Mutating a helical minibinder against SdhE

The target was the FAD assembly factor SdhE from Sphingomonas.

Target sequence: MPLCSTYMGSMHPDDELKRLHWRAHHRGTREADMMIGGFFDRHSSSWSADERTQFAELLDEQDVDIMAWAIGTQPFPERYRGELMQAMQQLDYLPIAR

Starting binder sequence: MSPLERRRRLRELKRHLAFSQSLAASVGMAMKQKRRAIRAAKGGSKKNKDLKRVYRNRKALFNDLLDDIEELKREIAALQ

All structures and effects on binding described here were computed predictions, not measurements.

For the binder's D68Y variant, binding was expected to be far weaker than that of the parent sequence, the best design so far. D68, on helix 2, had formed a salt bridge with target R30 while lying near the like-charged target E31. Tyrosine removed both attraction and repulsion, but the variant could not be placed reliably on the target, leaving the cause uncertain.

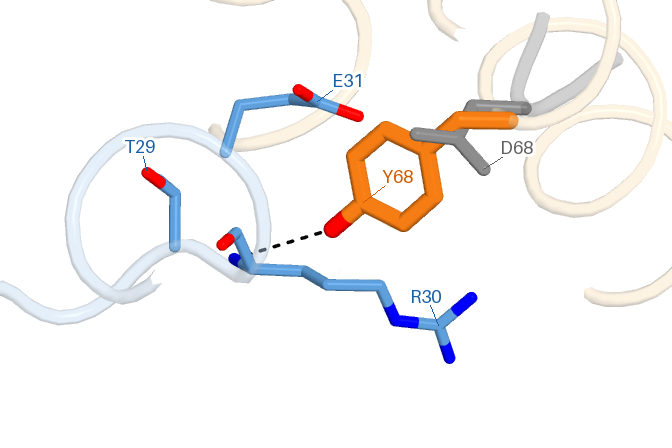
Binder mutation D68Y, with the old side chain gray, the new one orange, and target T29, R30 and E31 blue. Throughout, dashed lines are the polar contacts of just the one model drawn; the text goes by what most predictions agree on, which may be fewer bonds.

Compared with the parent sequence, the A60V variant was predicted to bind far more weakly. A60, on helix 2, had only grazed target I96, and valine gave no dependable complex. A branched side chain may have been too bulky there, or less favorable to the helix.

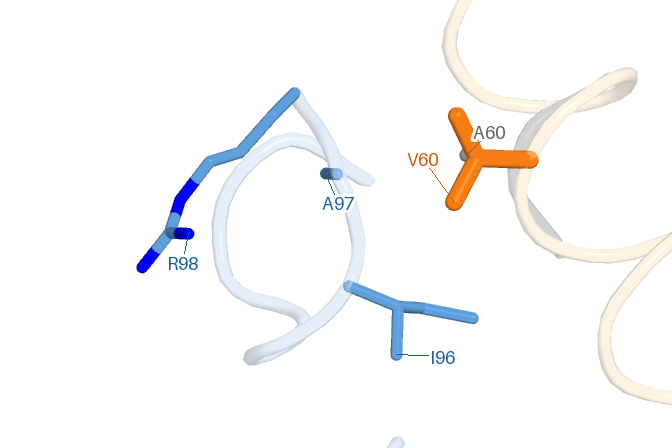
A60V laid onto the parent's pose, near target I96, A97 and R98.

When the binder took on L61V, the predicted result was a loss of binding. L61, on helix 2, had rested against target L94 and I96, whereas valine met target L91 in a shifted pose. Binder H16 and F19 gained target M34, and binder L23 traded target E31 for L94. Binder F19 also lost target T29, and binder S20 its hydrogen bond to target E31. Leucine's reach seemed to help hold the whole binder in register.

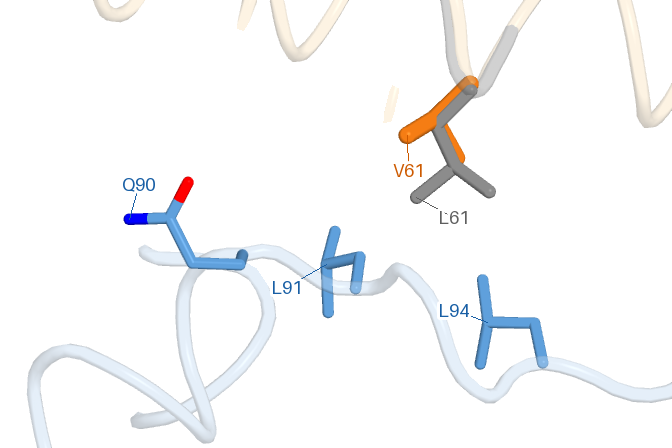
L61V with the old binder laid onto the new pose, near target Q90, L91 and L94.

The binder was altered by Q33R, and its modelled grip loosened greatly. Q33, on helix 1, had made only glancing contact with target G72. The arginine variant had no trustworthy placement, and so slight a contact did not explain the loss.

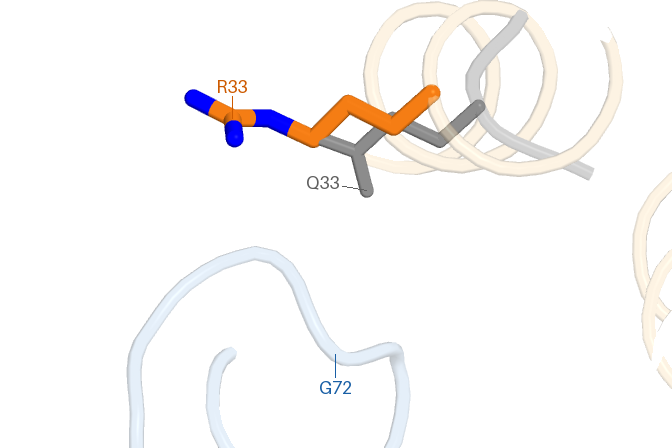
Q33R beside target G72.

For the A30L variant, expected binding fell far below the parent sequence's. A30, on helix 1, had brushed target I71 and T73. Leucine yielded no convincing complex, perhaps because there was room only for a small side chain.

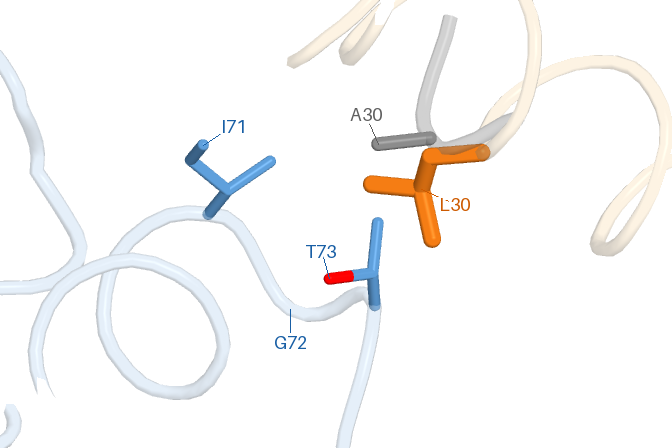
A30L beside target I71, G72 and T73.

Set against the parent sequence, the L61E variant bound far more weakly in the prediction. Leucine's contacts with target L94 and I96 gave way to an uncertain pose. Burying a charge among these nonpolar residues was probably costly, and together with L61V this suggested that the position needed both length and hydrophobicity.

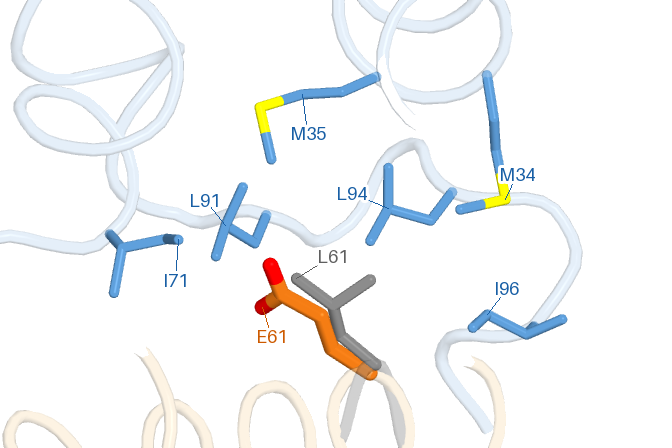
L61E laid onto the parent's pose, among target M34, M35, I71, L91, L94 and I96.

Giving the binder M29Y brought a large predicted loss of binding. M29, on helix 1, had leaned on target T73, and the variant found no reliable fit. A rigid ring may have been unable to settle where flexible methionine had.

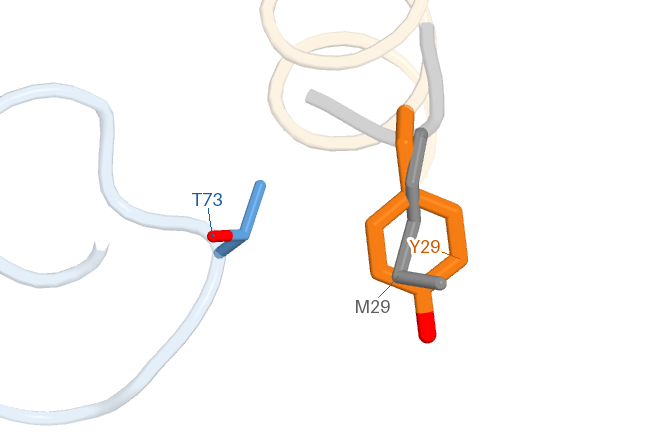
M29Y beside target T73.

The F19N mutation left the binder's computed grip about as it was. F19, on helix 1, had touched target T29, E31, V64 and M67, of which asparagine kept only E31. Elsewhere, binder A30 gained packing against target I71 as binder R58 lost it, binder N57 left target L91, and binder D68 no longer sat near target E31. The ring appeared dispensable despite its broad contact, but the parent sequence kept F19.

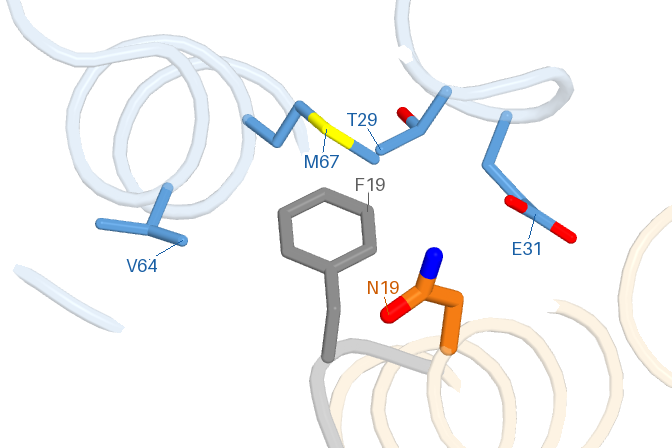
F19N among target T29, E31, V64 and M67.

For the R58F variant, binding was expected to be far stronger than the parent sequence's. R58, on helix 2, had hydrogen-bonded to the backbone of target A70, I71 and Q89 while lying against target I71 and L91. Phenylalanine kept only the nonpolar contacts, and binder R53 also lost its hydrogen bond to target Q90. A ring probably suited this greasy patch better than a charged group, whose hydrogen bonds may not have repaid the cost of leaving water. R58F was carried forward.

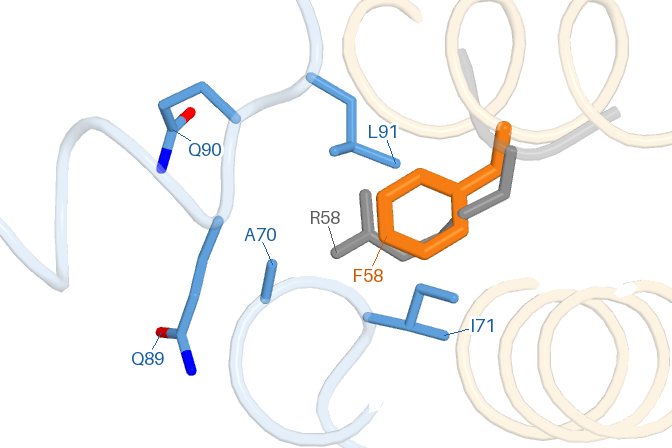
R58F among target A70, I71, Q89, Q90 and L91.

Against this new parent sequence, the D68Y variant was predicted to bind tighter. Aspartate had touched target R30 and formed a salt bridge with it, close to the negative target E31. Tyrosine lay against both, while binder H16 lost its hydrogen bond to target E31. Added packing and relief of repulsion plausibly outweighed the lost bonds. The earlier, much poorer D68Y variant differed only in lacking R58F, so the mutation's value depended on its background; perhaps F58 anchored the binder enough to spare the salt bridge. D68Y joined the parent sequence.

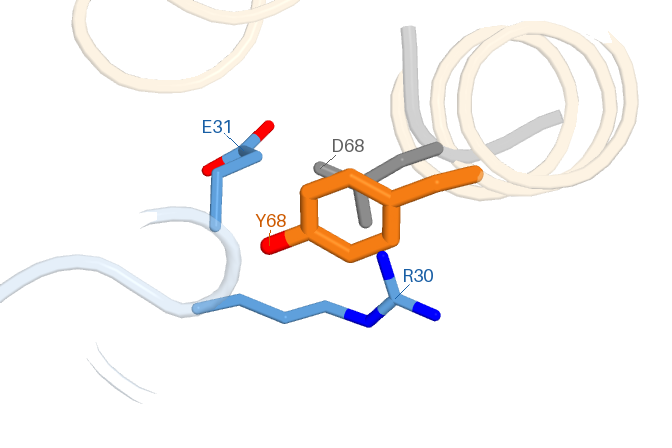
D68Y beside target R30 and E31.

When the binder took on S20T, predicted binding was essentially unchanged. At this helix 1 position, serine and threonine both hydrogen-bonded to target E31, so the shared hydroxyl was probably what mattered. Binder L23 lost contact with target I71, and the mutation was not kept.

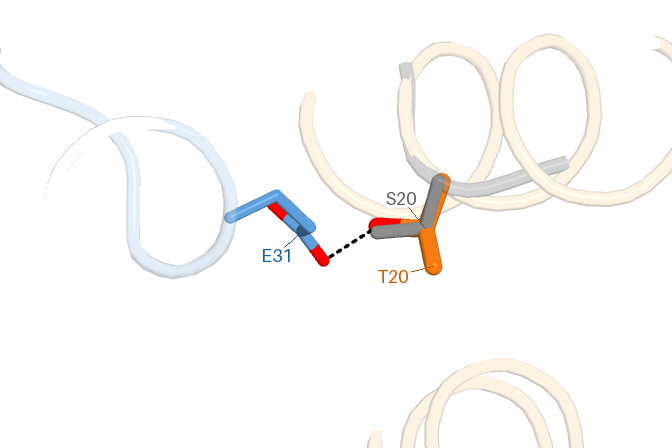
S20T beside target E31.

Altering the binder by S20Y loosened its modelled hold sharply. Serine had bonded to target E31, but tyrosine produced no credible complex. Its hydroxyl sat at the end of a large ring, likely too long for a space that accepted serine and threonine.

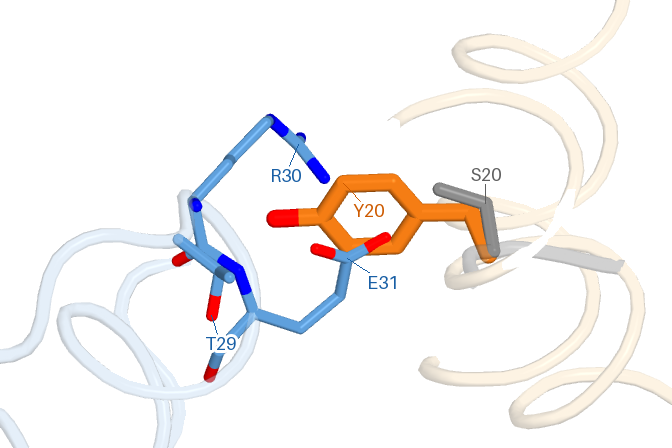
S20Y laid onto the parent's pose, near target T29, R30 and E31.

For the S22N variant, expected binding was on par with the parent sequence's. Neither residue made consistent contact with the target from this spot on helix 1, which probably explained the indifference. S22 stayed.

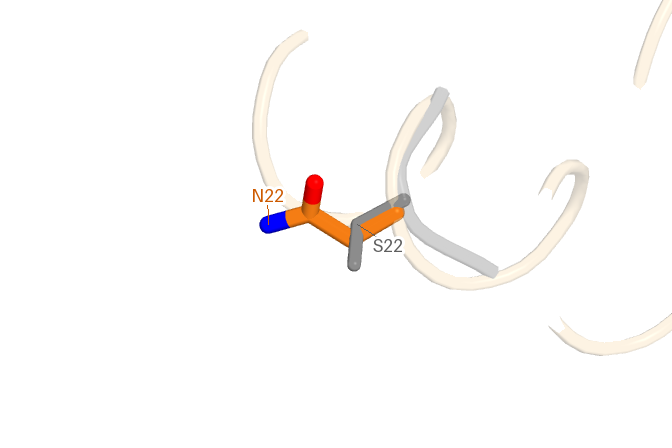
S22N, with no target residue close enough to be drawn.

Relative to the parent sequence, the L23F variant was computed to bind tighter. L23, on helix 1, had nestled against target E31, M67 and I71. Phenylalanine retained these and also reached target M35, suggesting that it filled the space more fully, helped by methionine's tendency to pack well with aromatic rings. L23F was carried forward.

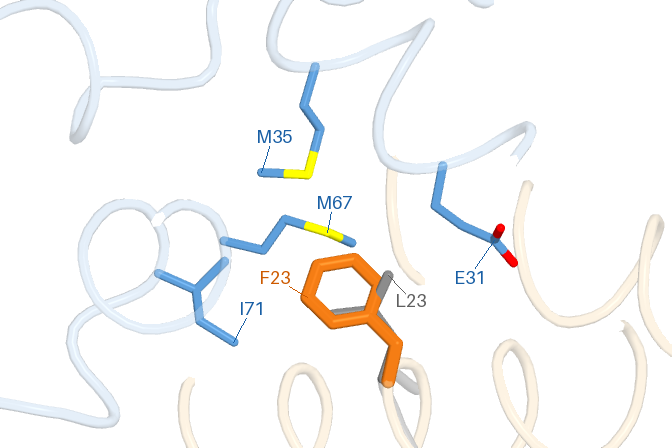
L23F among target E31, M35, M67 and I71.

Introducing S26Q made no appreciable difference to predicted binding. S26, on helix 1, had skimmed target I71 and T73, and glutamine formed a hydrogen bond to T73. That bond may simply have replaced one with water, and the mutation was not adopted.

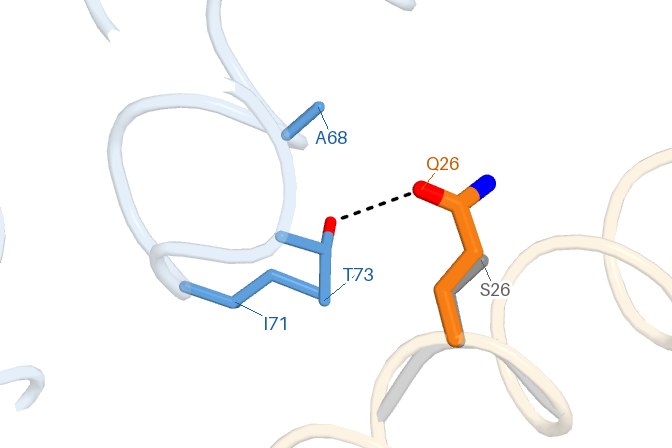
S26Q beside target A68, I71 and T73.

With N57Q, the binder's modelled grip stayed much the same. N57, on helix 2, had hydrogen-bonded to the backbone of target Q90 and sat against target L91 and D92. Glutamine kept the packing without the bond, implying that the bond was not essential. The parent sequence retained N57.

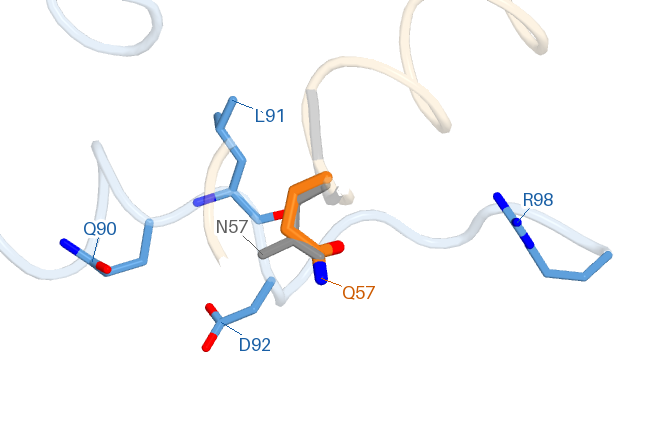
N57Q among target Q90, L91, D92 and R98.

For the N57E variant, binding was expected to be far weaker than the parent sequence's. Asparagine's contacts with target Q90, L91 and D92 gave way to an unresolved placement. Since the similarly sized glutamine had been tolerated, the likely cause was a negative charge beside target D92.

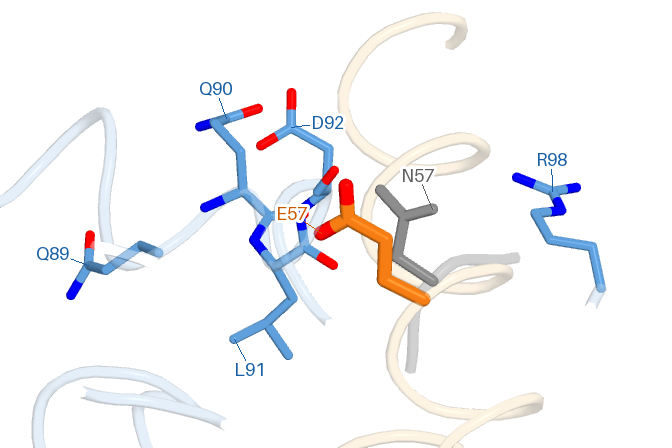
N57E laid onto the parent's pose, near target Q89, Q90, L91, D92 and R98.

The best design overall carried R58F, D68Y and L23F. It had a confidently modelled interface and was predicted to bind far better than the start.

Final binder sequence: MSPLERRRRLRELKRHLAFSQSFAASVGMAMKQKRRAIRAAKGGSKKNKDLKRVYRNFKALFNDLLDYIEELKREIAALQ

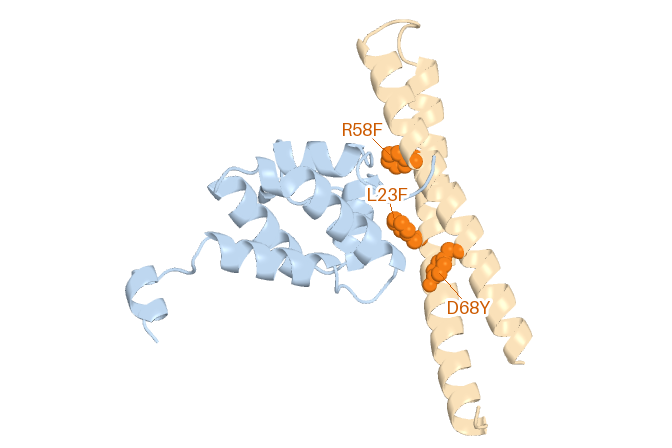
The final complex, with the target pale blue, the binder pale orange, and side chains that differ from the start as orange spheres.

The predictions favored a binder that covered SdhE's nonpolar surface with large hydrophobic side chains: F23 against target M35, M67 and I71, F58 against target I71 and L91, and L61 against target L94. Around these, they favored a small hydroxyl residue at binder position 20 for target E31 and a neutral amide at 57 beside target D92. Target R30 was met by a salt bridge from binder D64, which was never varied, and by binder Y68, which helped only once F58 was present. Binder positions 19, 22 and 26 tolerated the amides tried, and an extra hydrogen bond was no guarantee of a gain.

The predictions disfavored a shorter or charged residue at binder position 61, a negative charge at 57, and added bulk at 20, 30 and 60, as well as tyrosine at 29 and arginine at 33. Larger side chains were best placed where they extended existing packing, as at 23, and were risky where an alanine only just reached the target.